Substitutions in a minibinder against a DUF3617 domain-containing protein

The target was a DUF3617 domain-containing protein from Comamonadaceae.

Target sequence: MPKASPLLSCLLLCSASAFAQTQAPGLWAVQSKMGGNPEMDKAMAEMQKQMASMPPAQRKQMEAMMGKNGMSVAPGGGFSLKVCITPEMAARAELPSQTEGSCTNTITSRSASTLKMKYVCTNPPSSGEGTYTFNGDKAYTMKMVMQSVRNGKPESMTIDGQGQWLAADCGAVKPIQMPAAPAK

Starting binder sequence: MNLLEGIVKAYEIYVETGSADKAIDFLEEAAENGELEVDDDDDLDEILDSIVFMRDDYIRFLQMILQ

Predicted complex (target, then binder):
């Protein structure tokens, strides 16, 4: 028997949109804390103490010097980097070129709120795998395990990171730029 | 200069030149000249490499999510 509504099959033409993980354009603060490296932990704690013990005028001058390149001391120790994402990057109309170096990046899982990935680099040798968890387009957290070689010994460290949108105006922080091609 | 100041200046060199080697050379020269306050167990290249890696890893992350 012929079907009365064969055009209902056309409703299956709703394209499944690929998951669009987005970040709001503007100024972002990103920070990471590395575990499994007690020498690094000591060095970061010492630098935090140096900042905290400075006289207020000297601290303000140090903060200005750090801020010139988007660096600050994170709460709880370590560094926070400020990065600027343009509207063109956020809309995927202008993307960074591929990473230089001998690295292969693989997305192992992607959902609306989660991206899992691995990377392997050969020069110098390193690898990592991680999970990014998004809370809308203005916040995310990250957990990563990284392996590398230091002084001929394999090392492993964990990285707990986060990103937070700060402002639409990047101020003095320049947009992220990638080398287009070997210059010289 | 203290360690924090040295690291921040080295990071600036890295950002401006794209060369981690030049940034490390600055720190090591400052330490050799007695111009940088360091402990014997401070590993200057490891400290800087971890900060450089944090920036490079974030760029890689952007490339994955924005593409």
């Amino acid at each position: 028997m012929p079907k009365a509504s064969p055009l209902l099959s056309c409703l299956l033409l709703c394209s499944a949109s690929a998951f669009a993980q987005t970040q709001a354009p503007g100024l972002w603060a990103v920070q990471s804390k590395m575990g499994g490296n007690p020498e690094m932990d000591k060095a970061m704690a010492e630098m935090q103490k140096q900042m905290a013990s400075m006289p207020p005028a000297q601290r303000k001058q140090m903060e200005a010097m750090m801020g010139k390149n988007g660096m600050s001391v994170a709460p709880g120790g370590g560094f926070s980097l400020k990065v600027c994402i343009t509207p063109e990057m956020a809309a995927r109309a202008e993307l960074p070129s591929q990473t230089e170096g001998s690295c292969t990046n693989t997305i192992t899982s992607r959902s609306a709120s989660t991206l899992k990935m691995k990377y392997v680099c050969t020069n110098p040798p390193s690898s990592g795998e991680g999970t990014y968890t998004f809370n809308g387009d203005k916040a995310y957290t990250m957990k990563m395990v990284m392996q590398s070689v230091r002084n001929g010994k394999p090392e492993s460290m964990t990285i707990d990171g986060q990103g937070q949108w700060l402002a639409a105006d990047c101020g003095a922080v320049k947009p992220i730029q990638m080398p287009a091609a070997p210059a010289k | 200069m203290n360690l924090l100041e040295g690291i921040v200046k080295a990071y600036e060199i890295y950002v401006e030149t794209g060369s981690a080697d030049k940034a490390i050379d600055f720190l090591e020269e400052a330490a050799e000249n007695g111009e940088l306050e360091v402990d014997d167990d401070d590993d200057l290249d490891e400290i800087l490499d971890s900060i450089v890696f944090m920036r490079d890893d974030y760029i890689r992350f952007l490339q994955m999510i924005l593409q």

All structures and outcomes here were computed, with no measured affinities behind them.

The first candidate carried S50->E/I65->L, both in binder helix 3. S50 lay against target M34 and M40, while I65 touched target Q23 and made a backbone hydrogen bond to target R92. As far as predicted binding went, the pair was neutral. Glutamate kept both methionine contacts, and leucine added target Q21, T22 and F134 without evident benefit. The starting design remained the parent, the best design so far and the basis for the next candidate.

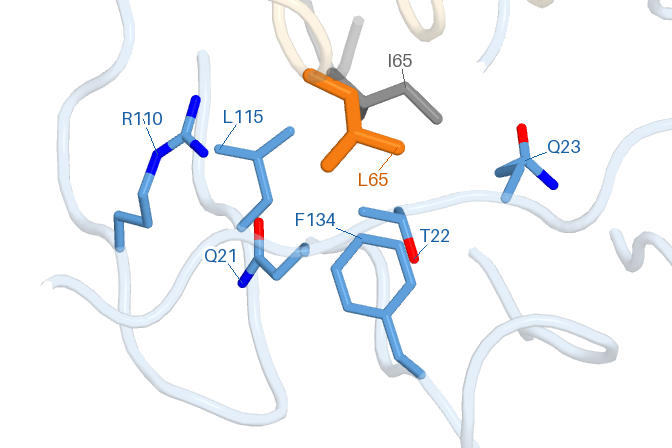
I65->L beside target Q21, T22, Q23 and F134, with the old side chain gray, the new one orange and target residues blue. Dashes in these pictures mark polar contacts in a single prediction; the description keeps to bonds found in a majority of the models.

In L4->I/I47->W/M54->Q, the replaced binder residues had all met methionines: L4 touched target M47, M51, M62 and F79, I47 touched target M40 and A43, and M54, itself a methionine, lay by target Q31, S32, F79 and L81. The substitutions left the modelled hold about as it was. W47 reached further, to target M44, M47 and F79, and Q54 hydrogen-bonded to the target backbone, but positions 4 and 54 stopped packing against F79. Gains and losses may have cancelled.

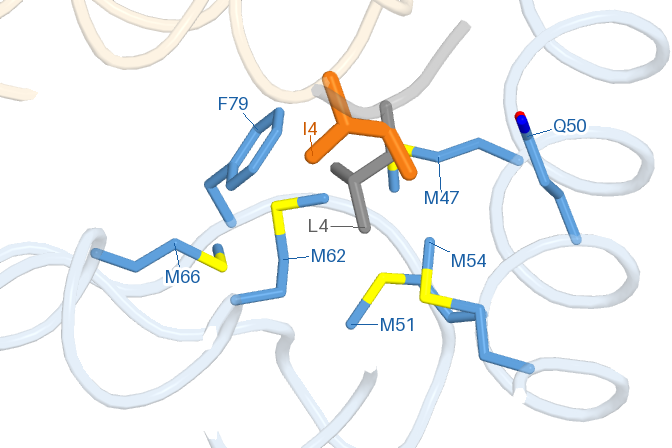
L4->I among target M47, M51, M62 and F79.

Y11->L/E46->F altered binder helices 1 and 3. Y11 rested on target N69, M71 and L81, and E46 hydrogen-bonded to target N37 while sitting near the like charges of target E39 and E155. In this variant the predicted hold was weaker. No reliable bound arrangement emerged, so the cause was unclear, although leucine may have been too short to replace the tyrosine ring.

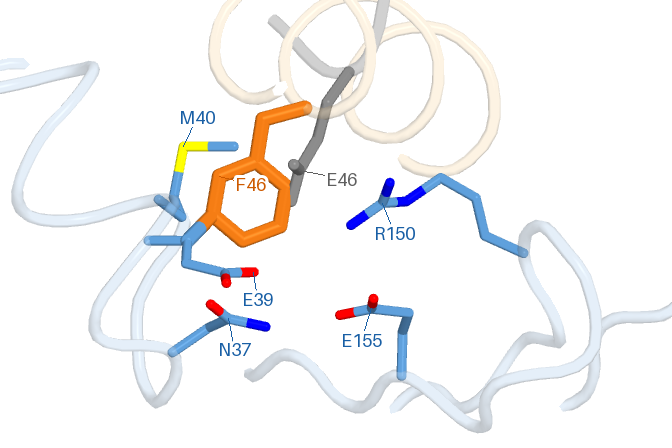
E46->F near target N37, E39, R150 and E155.

E5->D/M54->F shortened a binder glutamate that lay along target M62 and M65 and put a ring where methionine had met target Q31, S32, F79 and L81. Swapped into the parent, the pair impaired predicted binding. The binder could not be placed with confidence. A rigid phenylalanine might have crowded that site, but the shorter acid could also have contributed.

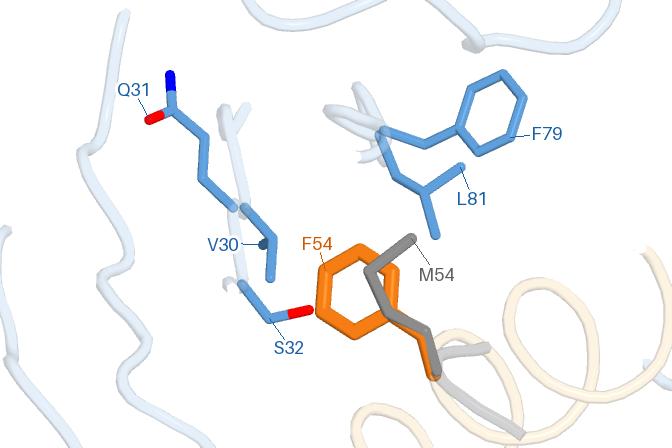
M54->F beside target V30, Q31, S32, F79 and L81.

L4->A/L66->Y touched both ends of the binder. L4 sat among the target methionines near F79, and L66 against target M89 and L95. From what the model said, the pair likely had little effect on binding. Alanine retained only target M47 and M51, while tyrosine gained target T22, Q23 and A90 and hydrogen-bonded to the Q23 backbone. Either position 4 did not need its bulk or the tyrosine compensated.

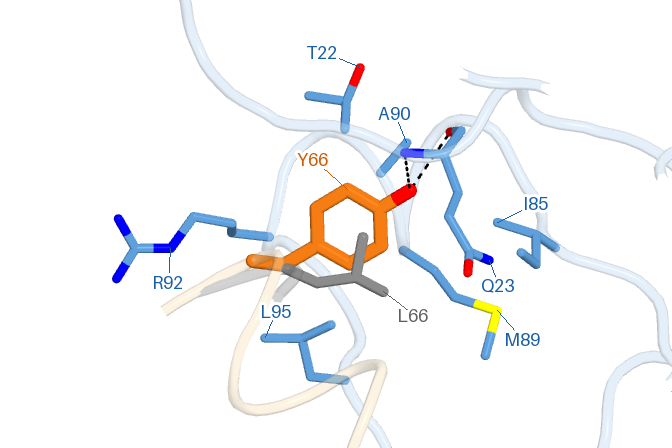
L66->Y near target Q23, M89, A90, R92 and L95.

I47->V/I51->N/L62->I fell entirely in binder helix 3, where I47 met target M40 and A43, I51 met target M71 and F79, and L62 met target I85. For predicted binding, the combination was detrimental. It gave no dependable pose to inspect. Asparagine was the likeliest cause, since it brought a polar amide to a hydrophobic surface while the other substitutions were conservative.

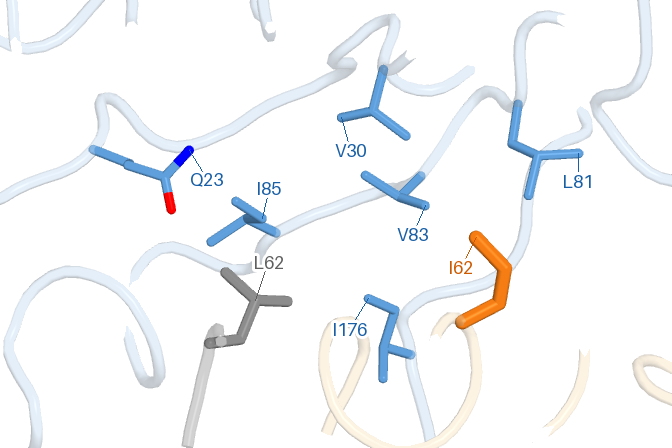
L62->I, with the variant laid onto the parent's pose, near target Q23, V83, I85 and I176.

L4->I/Q67->K revisited the binder leucine in the methionine cluster and replaced the terminal glutamine, which leaned on target L95. The expected hold stayed about level with the parent's. Isoleucine again kept target M47, M51 and M62 but lost F79, and lysine only grazed target R92. Both positions appeared to have some latitude.

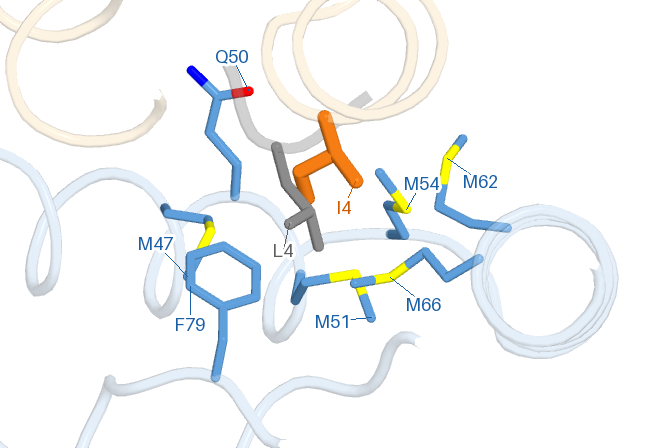
L4->I with target M47, Q50, M51, M62 and F79.

E29->D/I47->D changed a binder helix 2 residue with no lasting target contact, along with the isoleucine against target M40 and A43. This variant's computed hold was weaker. Neither aspartate found a steady partner, and the binder shifted, separating its L4 from target F79 and its S50 from target M34. Since tryptophan had been tolerated at 47, the trouble was probably charge on a nonpolar surface.

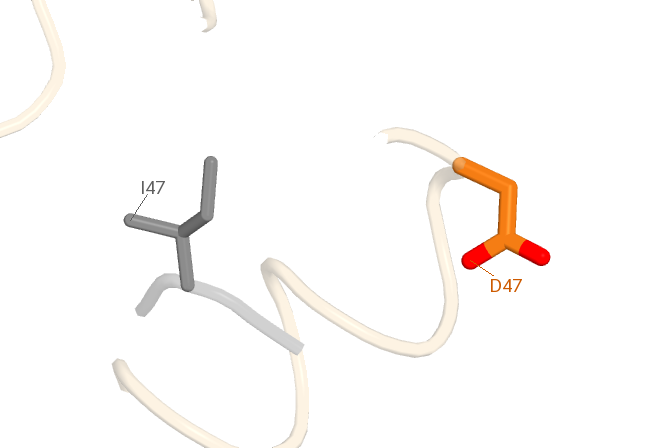
I47->D, with the old binder laid onto the new pose and no target residue close enough to draw.

M54->I/F61->I placed two isoleucines in binder helix 3. M54 had touched target Q31, S32, F79 and L81, and F61 had touched target Q23, Y132, F134 and Y140. Introduced into the parent, they boosted predicted binding, and both were carried forward. I54 exchanged target S32 for V30, I61 kept the aromatic partners, and nearby binder D57 and Y58 reached target Y132 and W28, respectively. Compact hydrophobic side chains may have seated the helix better on the target's strands, though neither was tested alone.

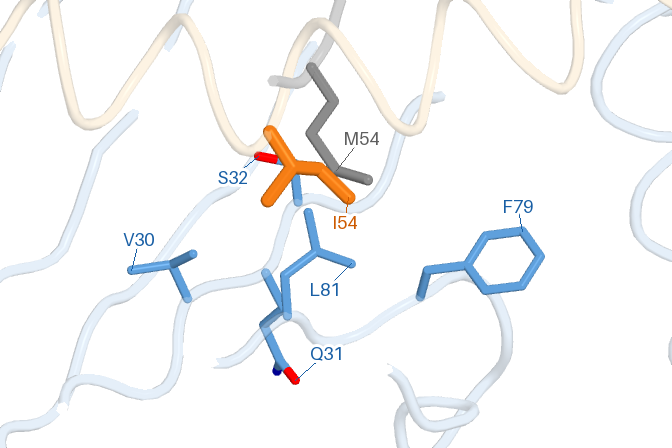
M54->I against target V30, Q31, F79 and L81.

On the new parent came E12->L/Y14->W/R60->Q. Binder E12 touched target N69, Y14 had no regular partner, and R60 lay against target N105. According to the model, the set likely diminished binding greatly. Without a trustworthy pose, the loss could not be assigned to either the missing arginine or the more hydrophobic helix 1.

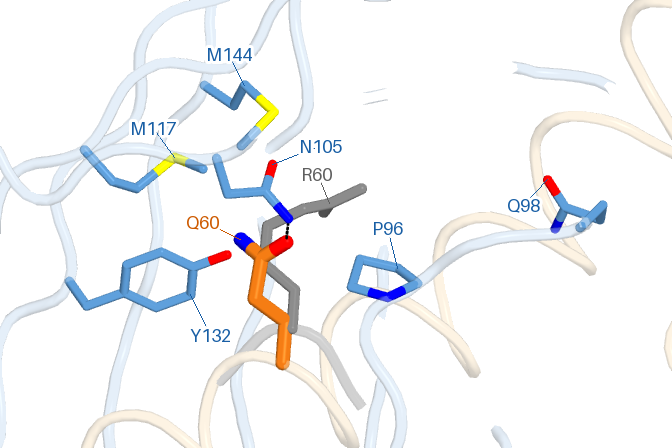
R60->Q near target Q98, N105, M117 and Y132.

I51->W/R60->Y put aromatic rings at binder I51, which sat against target M71, F79 and L81, and at R60, beside target N105. In terms of predicted binding, this was strongly detrimental. The complex was too uncertain to yield contacts. Tryptophan may have overfilled its site, although the removal of R60 was shared with the preceding candidate and could explain both results.

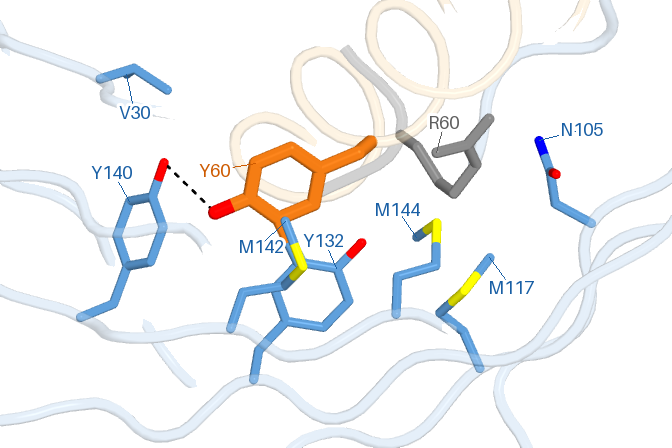
R60->Y among target N105, M117, Y132 and Y140.

L3->F/L4->R/D56->E replaced binder L3, which touched target M47, L4, surrounded by target M47, M51, M62, M66 and F79, and D56, which brushed target Q98. It left the modelled hold far looser than the parent's, and no convincing pose was found. Position 4 had accepted isoleucine and alanine, so a charged arginine among the methionines was a plausible, though unisolated, cause.

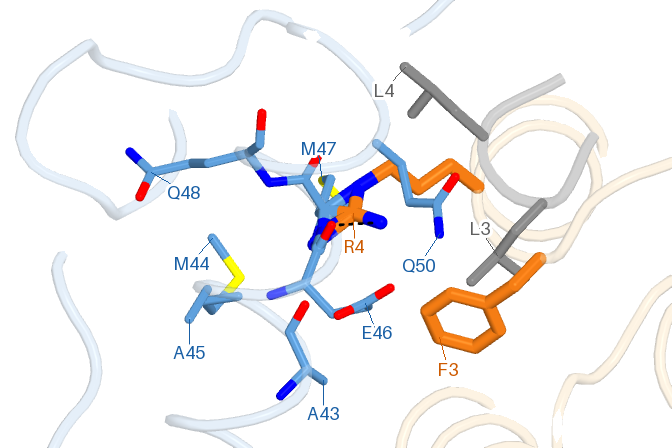
L3->F/L4->R near target A43, M44, M47 and Q50.

E5->K/Y11->I lay within binder helix 1, where E5 touched target M62 and Y11 spanned target N69, M71 and L81. Here the predicted hold was much weaker. Lysine preserved the M62 contact, but isoleucine reached only M71, and binder I51 and I54 also lost target L81. This suggested that the tyrosine supported a hydrophobic patch shared between helices 1 and 3.

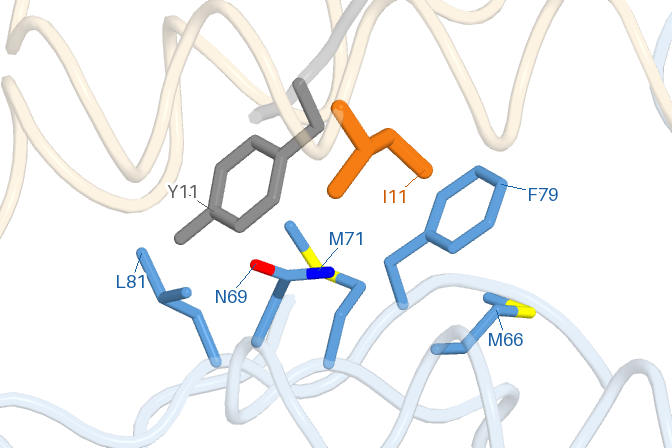
Y11->I beside target N69, M71 and L81.

E12->K/I65->K introduced lysines where binder E12 met target N69 and I65 met target Q21, T22 and F134. Placed in the parent, they did not appreciably alter predicted binding. K12 scarcely reached N69, while K65 kept Q21 and F134 and hydrogen-bonded to target Q23. Lysine's long carbon chain probably stood in for isoleucine at this helix end.

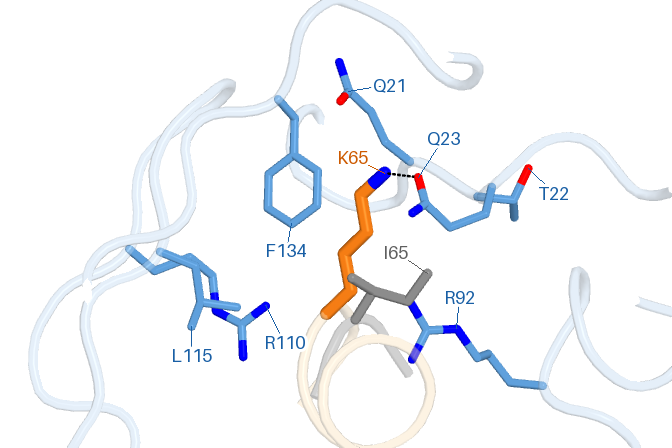
I65->K near target Q21, T22, Q23 and F134.

N2->K/D56->Y changed two binder residues with only glancing contacts, N2 with target Q50, M54 and M62, and D56 with target Q98. The model indicated that the pair likely enhanced binding, and it became part of the parent. K2 now rested on Q50 and Y56 on Q98, and binder R60 gained target M117. The longer side chains may have closed gaps at the edges of the interface, with the share of each unknown.

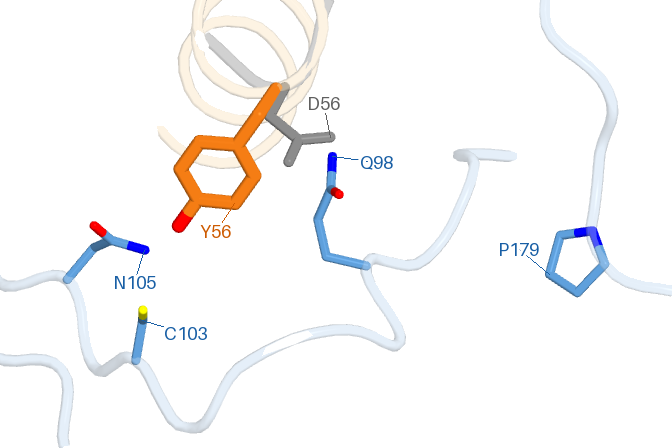
D56->Y near target Q98, C103, N105 and P179.

Y11->Q/Q63->T removed the binder ring covering target N69, M71 and L81, and a glutamine that hydrogen-bonded to the backbone of target P96. For computed binding, the effect was severely detrimental, and the binder's placement became unreliable. Threonine may have been too short for the hydrogen bond, but the result also matched the earlier losses of Y11.

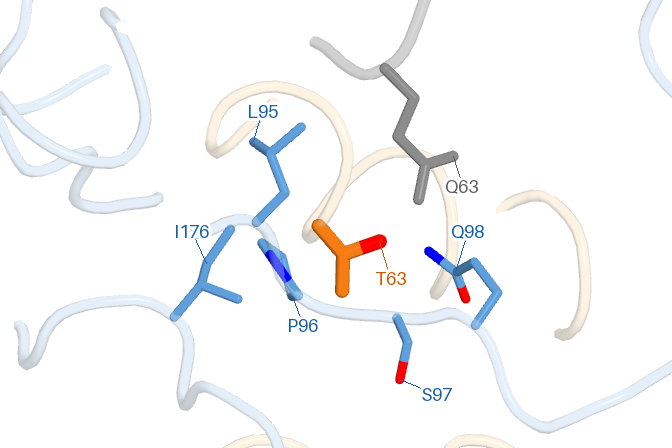
Q63->T, with the variant laid onto the parent's pose, beside target L95, P96, S97 and Q98.

In V8->S/E46->M/L66->M, binder V8 had touched target M65, M66 and M71, E46 had made a hydrogen bond to target N37 and a salt bridge to target R150, and L66 had met target R92. The substitutions left the predicted hold tighter, and all three were kept. Binder M46 lay against target R150, E155 and M157, whereas S8 made only faint contacts and binder M66 stayed on R92 without the former backbone hydrogen bond. A flexible, uncharged side chain beside target E155 was a plausible source of the gain, although it was not isolated.

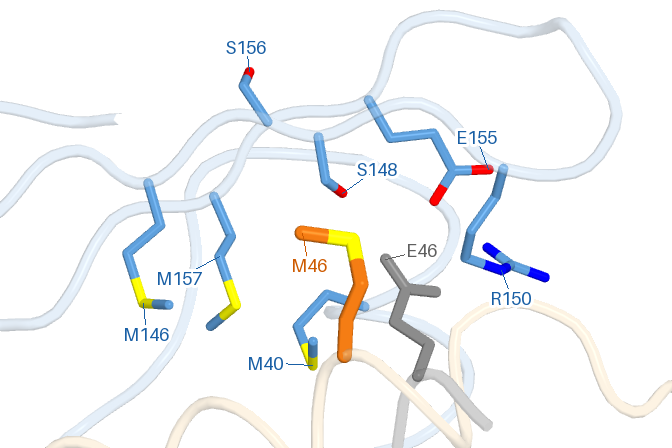
E46->M among target M40, R150, E155 and M157.

D21->R/M64->K changed binder D21, in helix 2 and without a steady partner, and M64, nestled among target N105, I107, L115, M117 and Y132. The variant's expected hold was far weaker, so the parent stood. The binder moved, R21 made a backbone hydrogen bond to target E100, and lysine kept only I107. The largely hydrophobic pocket probably could not accommodate a charge.

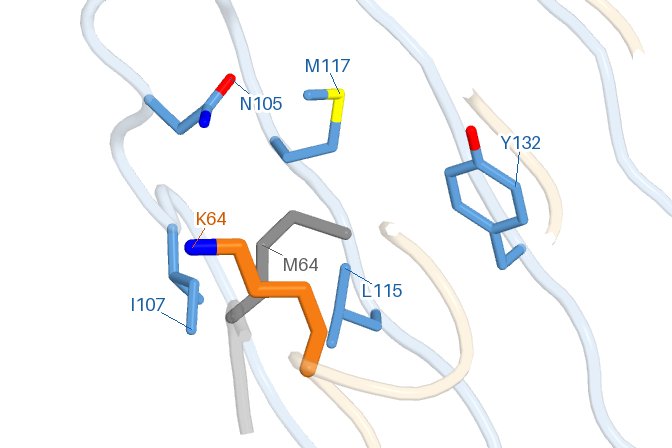
M64->K beside target N105, I107, L115, M117 and Y132.

The best design overall therefore carried N2->K/V8->S/E46->M/M54->I/D56->Y/F61->I/L66->M. It was predicted to bind far better than the start, with a confidently modelled interface.

Final binder sequence: MKLLEGISKAYEIYVETGSADKAIDFLEEAAENGELEVDDDDDLDMILDSIVFIRYDYIRILQMIMQ

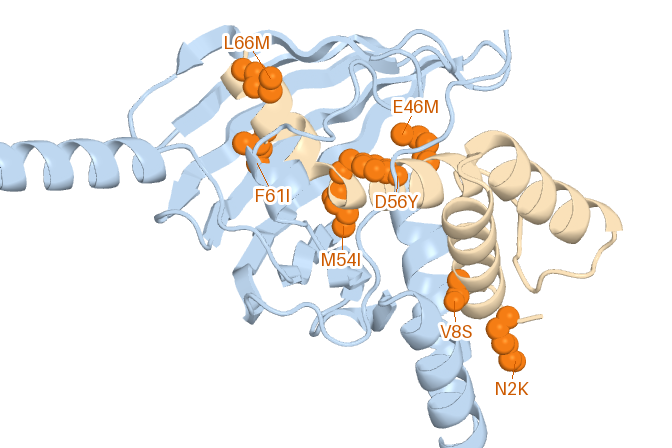
The whole final complex, with the target pale blue, the binder pale orange and side chains that differ from the start as orange spheres.

The predictions favored a binder that laid a mostly hydrophobic face of helix 3 across the target's strands. In the final model, binder I51 met target M71, F79 and L81, I54 met target V30 and L81, I61 met target Y132 and F134, and M64 filled the target pocket at I107, L115 and M117. Medium-sized nonpolar side chains suited these sites. Between them, binder D57 and R60 hydrogen-bonded to target Y132, and Y58 and Q63 to the target backbone. Helix 1 contributed a tyrosine at 11 and a nonpolar residue at 4 among the target methionines. At the margins, the favored designs had lysine at 2, methionine at 46 and tyrosine at 56, which finally lay against target I176, M178 and P179, while binder positions 65 to 67 tolerated variety.

The predictions disfavored candidates with a charge at binder position 4, 47 or 64, a polar or very bulky residue at 51, phenylalanine at 54, or a replacement for Y11 or R60. Because every candidate combined substitutions, each of these preferences remained an inference.